How does a small helical protein hold on to a surface that is both charged and greasy? The target here, a C2 domain-containing protein from Triplophysa, presents a site where aspartates, which are costly to pull out of water, lie beside a hydrophobic loop and a pair of tyrosines. The binder has 75 residues. Every structure and outcome here is a prediction, with no experimental affinity data behind it.

Target sequence: MAFLYDVRLAFLVMLMLAQHLELTSAGVRVTGLRAENLSGADPSGNQADAYVKVNCNGVFRSMTEHRTDTDDPQWSAEFIIKNCEVGDTLALEVWDKDLIFDDHLYTCIIELKSGSYRITCPNKYYGTLYFDYIMF

Starting binder: SEELARVLGQILELRQEVDAWRARLAANDEDDEADIRRVRAVKRMMKDIKNNPTLEGLKAALEKHQARIREIMAQ

Predicted structure:
Amino acid sequence: MAFLYDVRLAFLVMLMLAQHLELTSAGVRVTGLRAENLSGADPSGNQADAYVKVNCNGVFRSMTEHRTDTDDPQWSAEFIIKNCEVGDTLALEVWDKDLIFDDHLYTCIIELKSGSYRITCPNKYYGTLYFDYIMF
Amino acid sequence: SEELARVLGQILELRQEVDAWRARLAANDEDDEADIRRVRAVKRMMKDIKNNPTLEGLKAALEKHQARIREIMAQ
């Protein structure tokens, strides 16, 4: 009787904890994604077809649509990334879409902090990425 | 096609060379405006190659650019 009670109770407790964790999951909201000067602003040449991949702790979570033929893109995409919390590493990879073999330009890596932040992430060769994030 | 696979293989090899070269420049923490210009020029030429919808276009753009790209990386 006692040993059957222990197994049933442990299972119910684990179920309730899992359900509670899903309802109260912490996360990060990423907005205001834009970049400037991605290819060095040669007005006579092809500009970037850029998009951004978002990773948390090395795990791919989401990506933007690409913005065709602009070195100064703004992306409408906004991300709510659950189970990506204060102290975790958020990585935004800037890519240039091509007909073959997309080109990785650079990666912006930050450690998430409590609150709301406006991030500027420059790269010597490939311009600057900007975004906002807020922890919840 | 065998020819498309060969041309794509050549473009991949060139991309790997460019990627290794970029990594070497990034590891050298100098603000060299000549290096910035070279990186941007190579990026533009690589994009011209990779932005071709046909085998003939890929071959022509690779033939047009690959020697100059390698020359820049050797500077």

Each step mutates the baseline, meaning the best binder so far, and is compared with it.

Q: Is predicted binding lower or higher after Arg40 to Pro?

A: Much lower. In the second helix, Arg40 rests against the target's Ser39 and Gly40 and hydrogen-bonds to its Tyr125 backbone. With proline, no reliable complex emerges. Proline cannot make that bond and probably distorts the helix too, so the starting binder remains the baseline.

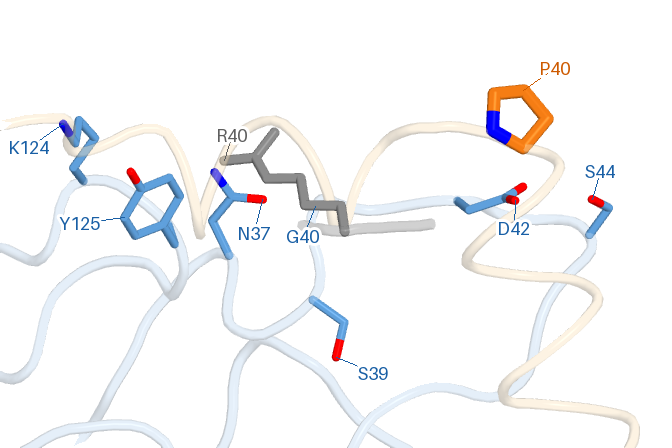
Arg40 to Pro, overlaid on the earlier pose near the target's Ser39, Gly40 and Tyr125, with the old side chain gray, the new one orange and target residues blue. Only one of the repeated predictions is pictured each time, with dashes for its possible hydrogen bonds; the text counts only contacts that most of the models share.

Q: What does Glu30 to Asp do to predicted affinity?

A: It leaves it about the same. This loop residue hydrogen-bonds to the target's Lys124 through its backbone, which a shorter side chain does not alter. The baseline keeps Glu30.

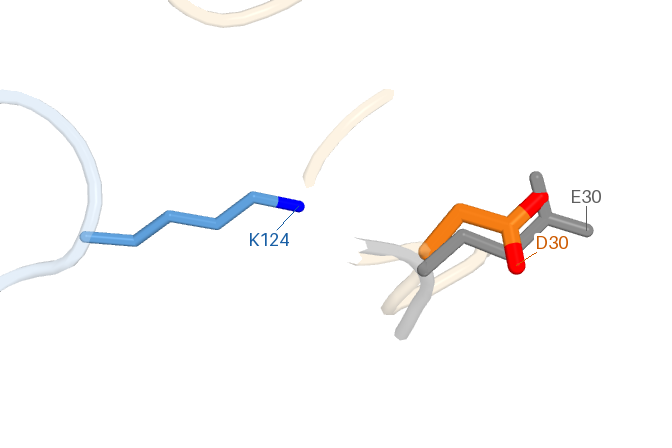
Glu30 to Asp beside the target's Lys124.

Q: Arg15 to Phe, Lys43 to Arg and Asn52 to Gln: good idea or bad idea for binding?

A: Good idea, as predicted affinity rises. In the first helix, Arg15 touched the target's Phe101 and bonded to its Asp102 backbone; Phe15 lies against its Asp103. In the second, Arg43 keeps lysine's salt bridge to the target's Asp96, gives up the one to Asp103 and gains a hydrogen bond to Ser39. Loop position 52 only grazes the target's Leu99 either way, but the binder's Asn51 now bonds to that residue's backbone and to Asp98. No mutation can be credited alone, and all three enter the baseline.

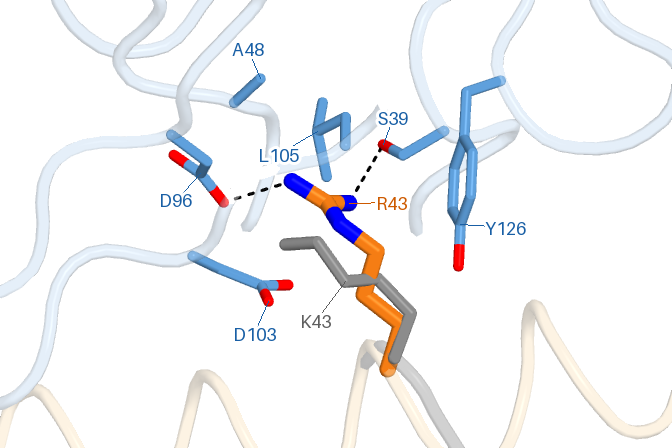
Lys43 to Arg among the target's Ser39, Asp96, Asp103 and Tyr126.

Q: Should we expect Asp31 to Ala to leave binding intact, or change it?

A: Change it, for the better. Asp31, in a loop, hardly reaches the target's Lys124, whereas alanine settles against both Lys124 and Tyr125. A small nonpolar group probably sits there more easily than a water-loving carboxylate. Although the binder's Glu30 loses its backbone bond, Ala31 is carried forward.

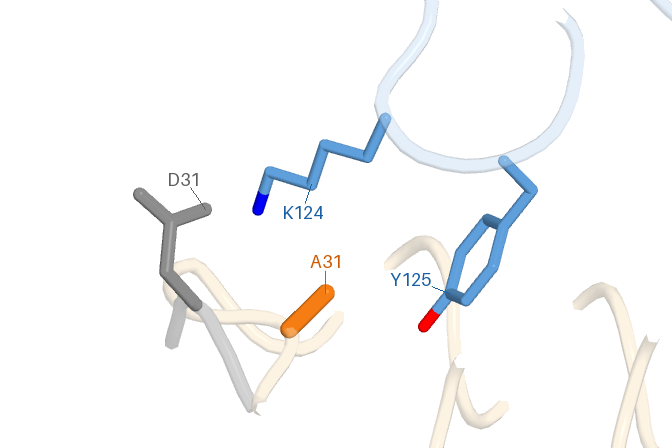
Asp31 to Ala next to the target's Lys124 and Tyr125.

Q: Is modelled binding lower or higher after Asp19 to Asn, Arg44 to Gly and Glu63 to Ala?

A: Higher. Asn19, in the first helix, merely brushes the target's Asp103, and position 63, in the third, makes no lasting contact. Gly44, in the second, gives up a salt bridge to the target's Asp42. The binder's Lys47 gains a bond to the target's Lys97 backbone, while Arg43 loses its bond to Ser39. Removing two acids may help against an acidic site, but the contacts do not settle the cause. This becomes the baseline.

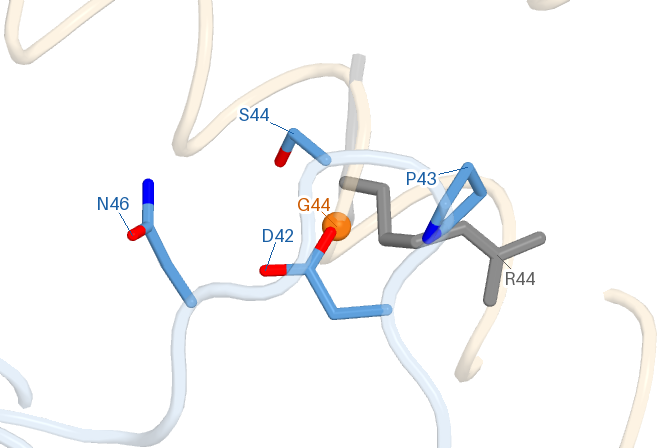
Arg44 to Gly near the target's Asp42 and Asn46.

Q: What does Lys50 to His do to computed affinity?

A: It reduces it sharply. Near the end of the second helix, Lys50 forms a salt bridge with the target's Asp98, lies along Ile100 and Phe101, and hydrogen-bonds to that loop's backbone. Histidine, shorter and mostly neutral, loses the bridge and the backbone bonds to Leu99 and Ile100. The binder's Ile11 also lets go of the loop. Both reach and charge seem to matter, and Lys50 stays.

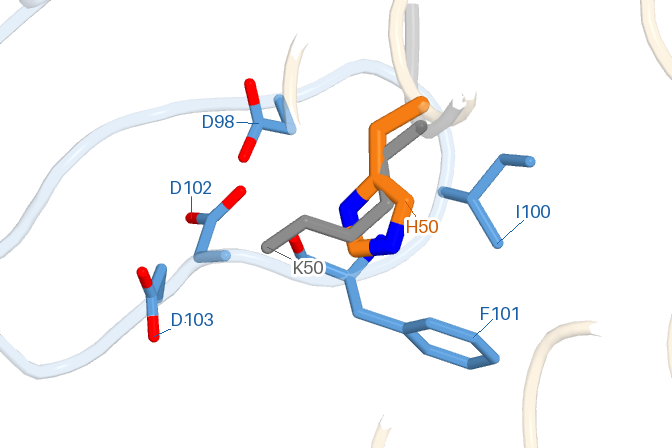
Lys50 to His by the target's Asp98, Ile100 and Phe101.

Q: Is Gly44 to Tyr a good or a bad idea?

A: Neither, really, since predicted binding holds steady. Glycine skims the target's Asp42, while tyrosine leans on its Asn46, and the binder's Lys50 loses its packing on the target's Phe101. There appears to be room for a ring but little net reward, so Gly44 remains.

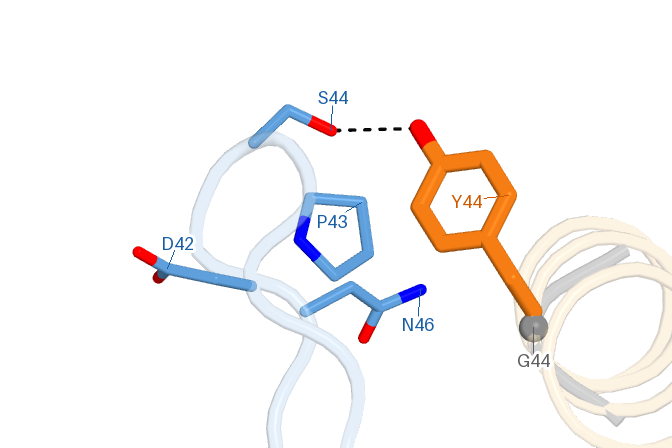
Gly44 to Tyr near the target's Asp42 and Asn46.

Q: Is Arg22 to Tyr expected to preserve binding, or change it?

A: Change it, much for the worse. From the first helix, Arg22 makes a salt bridge to the target's Asp103 and a hydrogen bond to its Tyr126. Tyrosine makes neither and only grazes Tyr126. The likely cost is an acid left without its partner, and Arg22 is kept.

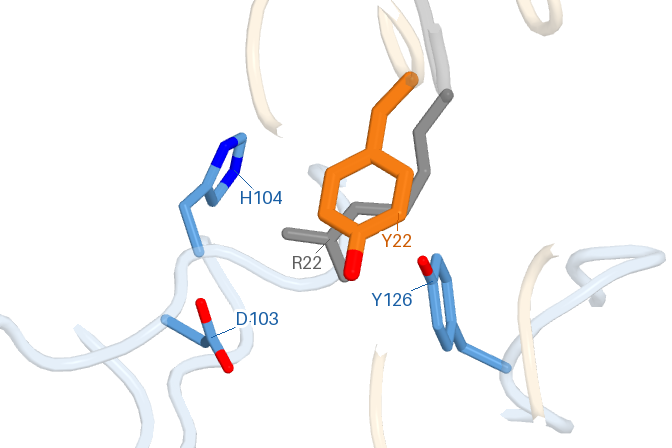
Arg22 to Tyr facing the target's Asp103 and Tyr126.

Q: Does predicted binding go down or up with Phe15 to Trp?

A: Down. In the baseline, Phe15 covers the target's Phe101 and Asp103. Tryptophan keeps the first contact and hydrogen-bonds to Asp103, but that acid's salt bridge shifts from the binder's Arg22 to Lys50. The larger ring may disturb a better arrangement of charges, so Phe15 stays.

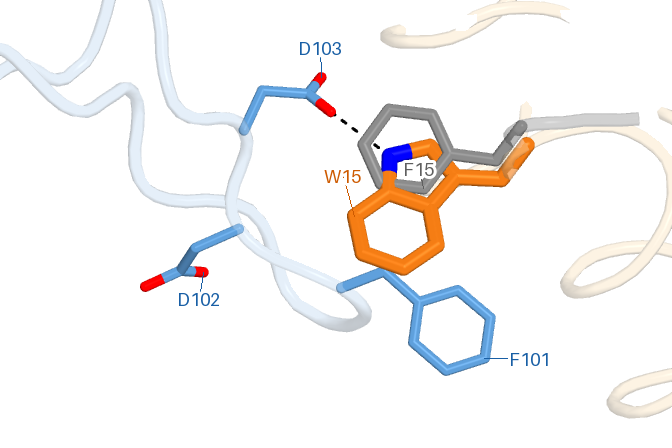
Phe15 to Trp beside the target's Phe101 and Asp103.

Q: How does Val39 to Arg affect predicted affinity?

A: It reduces it greatly. Val39, in the second helix, sits against the target's Tyr125 and Tyr126. Arginine keeps both contacts and adds a hydrogen bond to Tyr126, so the contacts do not explain the drop. Perhaps a bulky charged group is costly to bury there. Val39 is retained.

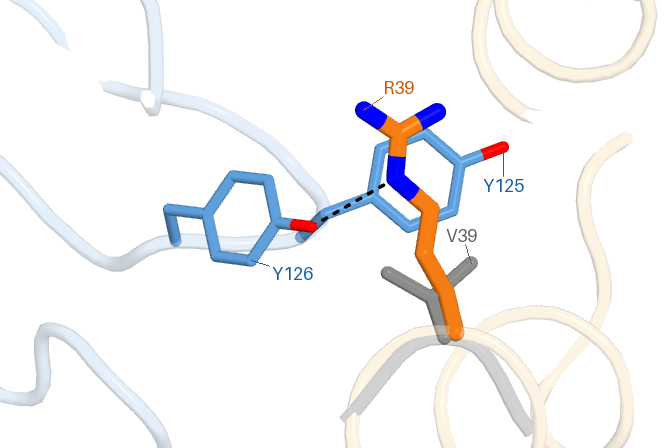
Val39 to Arg against the target's Tyr125 and Tyr126.

Q: Val39 to Ala, Ala41 to Tyr and Arg43 to Trp, all in the second helix: good idea or bad?

A: Bad idea, as modelled binding drops. Ala39 loses touch with the target's Tyr126, while Tyr41 gains a contact with its Pro43. Trp43 spreads over more of the target and hydrogen-bonds to Asp103, but forfeits the Asp96 salt bridge. The extra surface may not repay those losses, though the effects cannot be separated. The baseline stands.

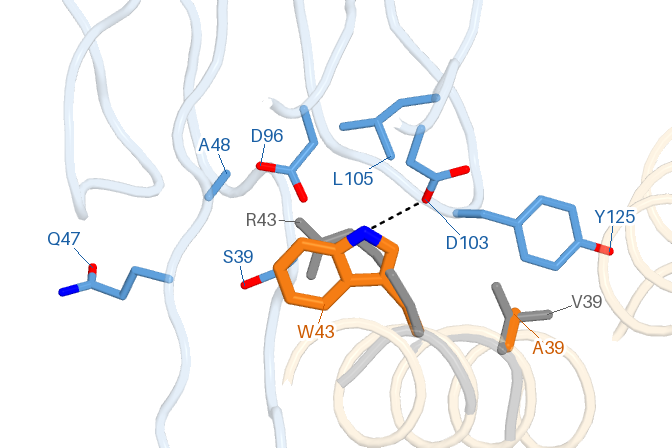
Arg43 to Trp and Val39 to Ala near the target's Asp96, Asp103 and Tyr125.

Q: Should we expect binding to stay the same after Arg22 to Met, Ala31 to Glu and Pro53 to Met?

A: No, it is predicted to be far worse, with no dependable pose. Methionine cannot replace Arg22's salt bridge to the target's Asp103, and glutamate returns an acid to the spot beside its Lys124. Pro53, in a loop, barely met its Leu99. The lost charge is a plausible culprit, given the result with Tyr22. None is kept.

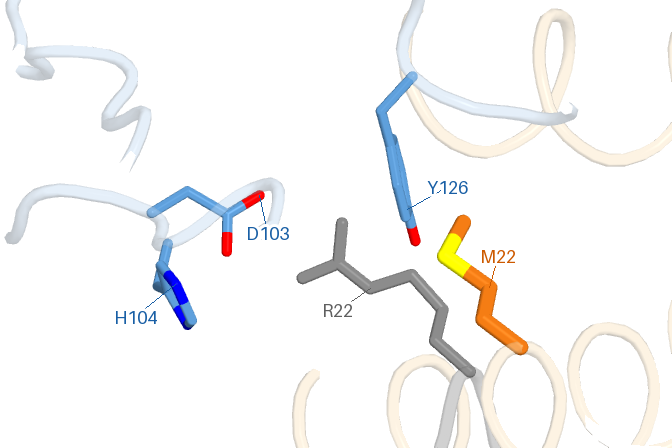
Arg22 to Met near the target's Asp103 and Tyr126.

Q: Is computed binding lower or higher with Ala31 to Val, Arg40 to Gln and Pro53 to Asp?

A: Far lower, and the binder cannot be placed with confidence. Valine adds bulk beside the target's Lys124, glutamine shortens the side chain that lay on its Ser39 and Gly40, and aspartate brings another acid toward its acidic loop. Any of them could contribute, and the baseline is unchanged.

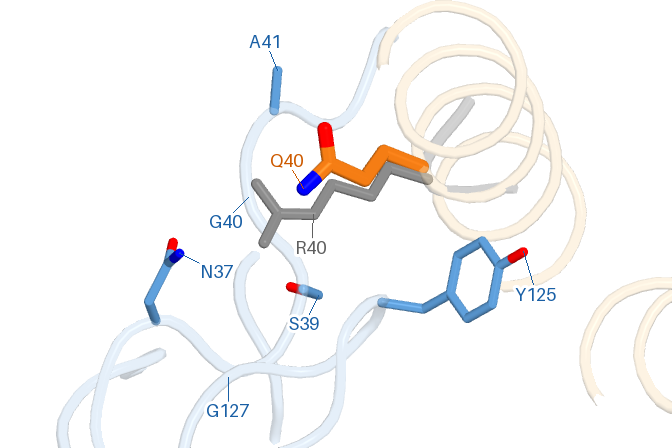
Arg40 to Gln, overlaid on the earlier pose by the target's Ser39 and Gly40.

Q: What do Leu8 to Ile, Ala31 to Ile and Asp48 to Glu do to predicted affinity?

A: They cut it steeply, leaving no trustworthy complex. Leu8, in the first helix, rested on the target's Ile100 and Ala31 on its Lys124, while Asp48, in the second helix, had no stable contact. Branched isoleucine may fit either contact poorly, but nothing isolates the cause. All are dropped.

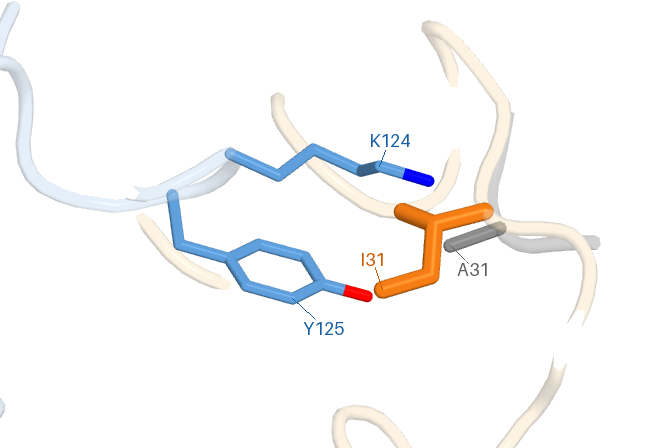
Ala31 to Ile, overlaid on the earlier pose by the target's Lys124 and Tyr125.

Q: Arg43 to Glu: good or bad for binding?

A: Very bad, by prediction. The salt bridge to the target's Asp96 disappears, and the new carboxylate lies close to its Asp103. A hydrogen bond to its Tyr126 apparently cannot offset the repulsion. Arg43 stays.

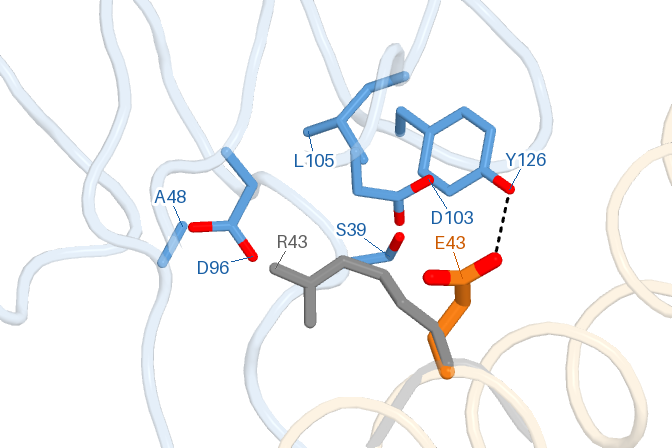
Arg43 to Glu among the target's Asp96, Asp103 and Tyr126.

Q: Would we expect Lys50 to Phe to leave binding intact?

A: No, predicted binding falls heavily, and no convincing pose is found. A ring might seem suited to the target's Ile100 and Phe101, but like histidine it lacks lysine's charged tip for Asp98. The baseline keeps lysine.

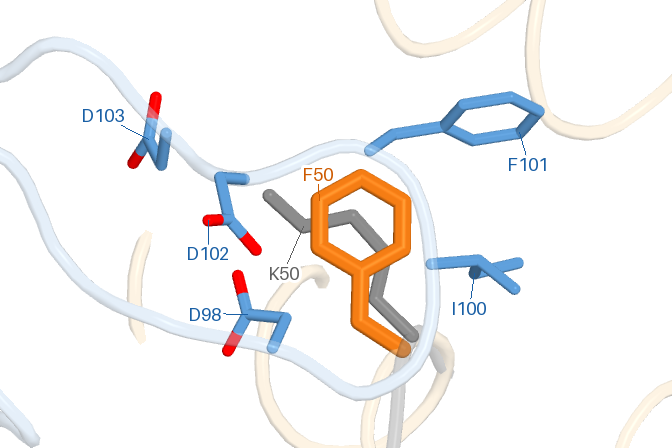
Lys50 to Phe, overlaid on the earlier pose by the target's Asp98, Ile100 and Phe101.

Q: Is predicted binding lower or higher after Arg22 to Lys, Arg40 to Leu and Asp48 to Thr?

A: Much lower, with no settled pose. Lys22 keeps the charge but lacks the broad tip with which arginine joined the target's Asp103 and Tyr126. Leu40 offers a shorter, greasy group to its Ser39 and Gly40, and position 48 had no regular partner. We cannot blame one mutation, and none carries forward.

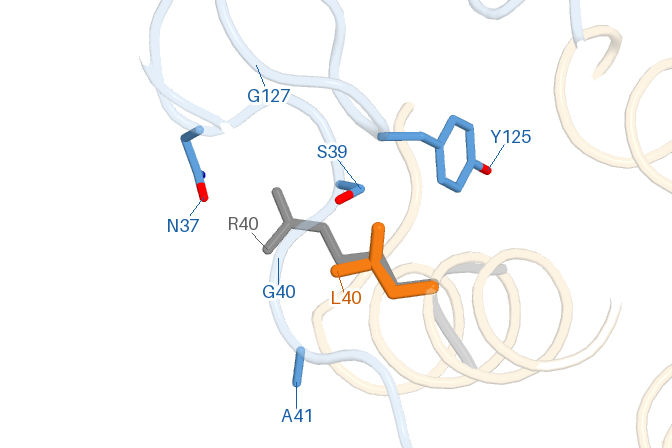
Arg40 to Leu, overlaid on the earlier pose by the target's Ser39 and Gly40.

Q: What happens to modelled affinity with Asp48 to Gln, Lys50 to Glu and Asn51 to Val?

A: It falls greatly, and no reliable complex forms. Glu50 would face the target's Asp98 with a like charge, and Val51 lacks the amide that bonded to that acid and the Leu99 backbone. Those two seem likelier causes than Gln48, which replaces a residue without steady contacts. The baseline holds.

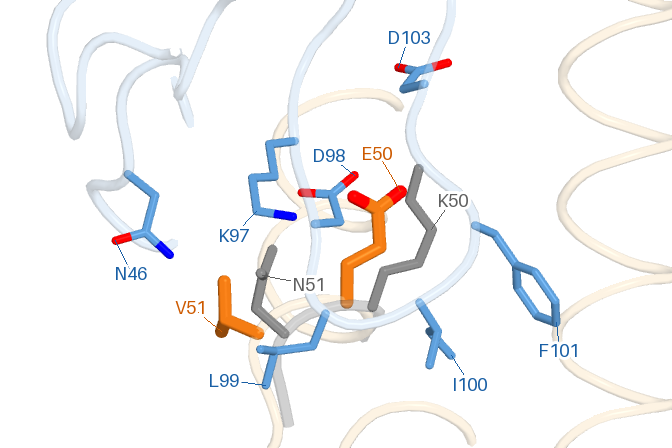
Lys50 to Glu and Asn51 to Val, overlaid on the earlier pose by the target's Asp98 and Leu99.

Q: Are Phe15 to Tyr, Gly44 to Lys and Lys50 to Phe a good idea or a bad one?

A: A bad one, as predicted binding drops a long way. The binder moves to another site, where Tyr15 and Phe50 lie against the target's Leu17 and Leu21 and Lys44 finds no lasting partner. Since Phe50 alone already unsettles the pose, it may be enough to explain the move. These mutations are discarded.

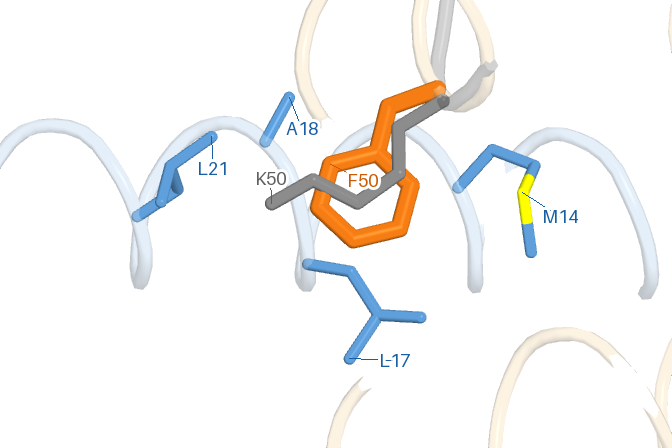
Lys50 to Phe, with the old binder overlaid on the new pose by the target's Leu17, Ala18 and Leu21.

The best design overall is therefore the baseline from step five, carrying Phe15, Asn19, Ala31, Arg43, Gly44, Gln52 and Ala63. Its interface is modelled with confidence, and it is predicted to bind far better than the start.

Final binder: SEELARVLGQILELFQEVNAWRARLAANDEADEADIRRVRAVRGMMKDIKNQPTLEGLKAALAKHQARIREIMAQ

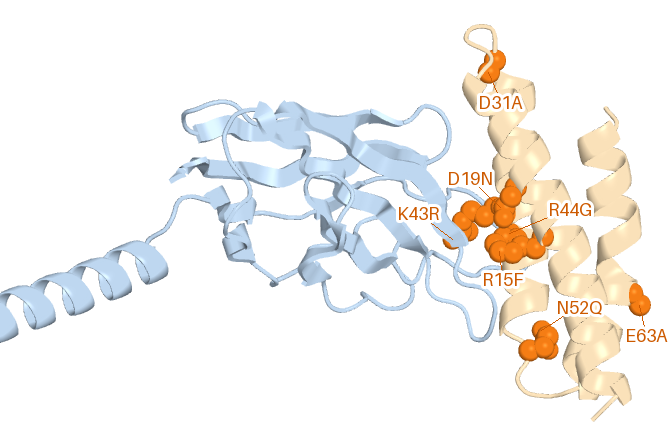
The final complex, with the target pale blue, the binder pale orange and the side chains that differ from the start as orange spheres.

What, then, does this target want? The predictions favor long, positive side chains facing its aspartates: the binder's Arg22 for Asp103, Arg43 for Asp96 and Lys50 for Asp98. The binder's Lys47, never varied, bridges the target's Asp49, Asp96 and Asp98, and its Asn51 adds hydrogen bonds nearby.

Around these charges, the predictions favor modest nonpolar groups. The binder's Leu8, Ile11, Leu12 and Phe15 cover the target's Ile100 and Phe101, Ile36 and Val39 meet its tyrosines, and little Ala31 fits against its Lys124. Arg40 is best kept, though only proline was tried there alone, while positions 30 and 44 tolerate some change.

They disfavor acids facing the aspartates, rings in place of the charges at 22 and 50, tryptophan at 15, arginine at 39 and proline at 40. Added contacts alone are no sign of better predicted binding.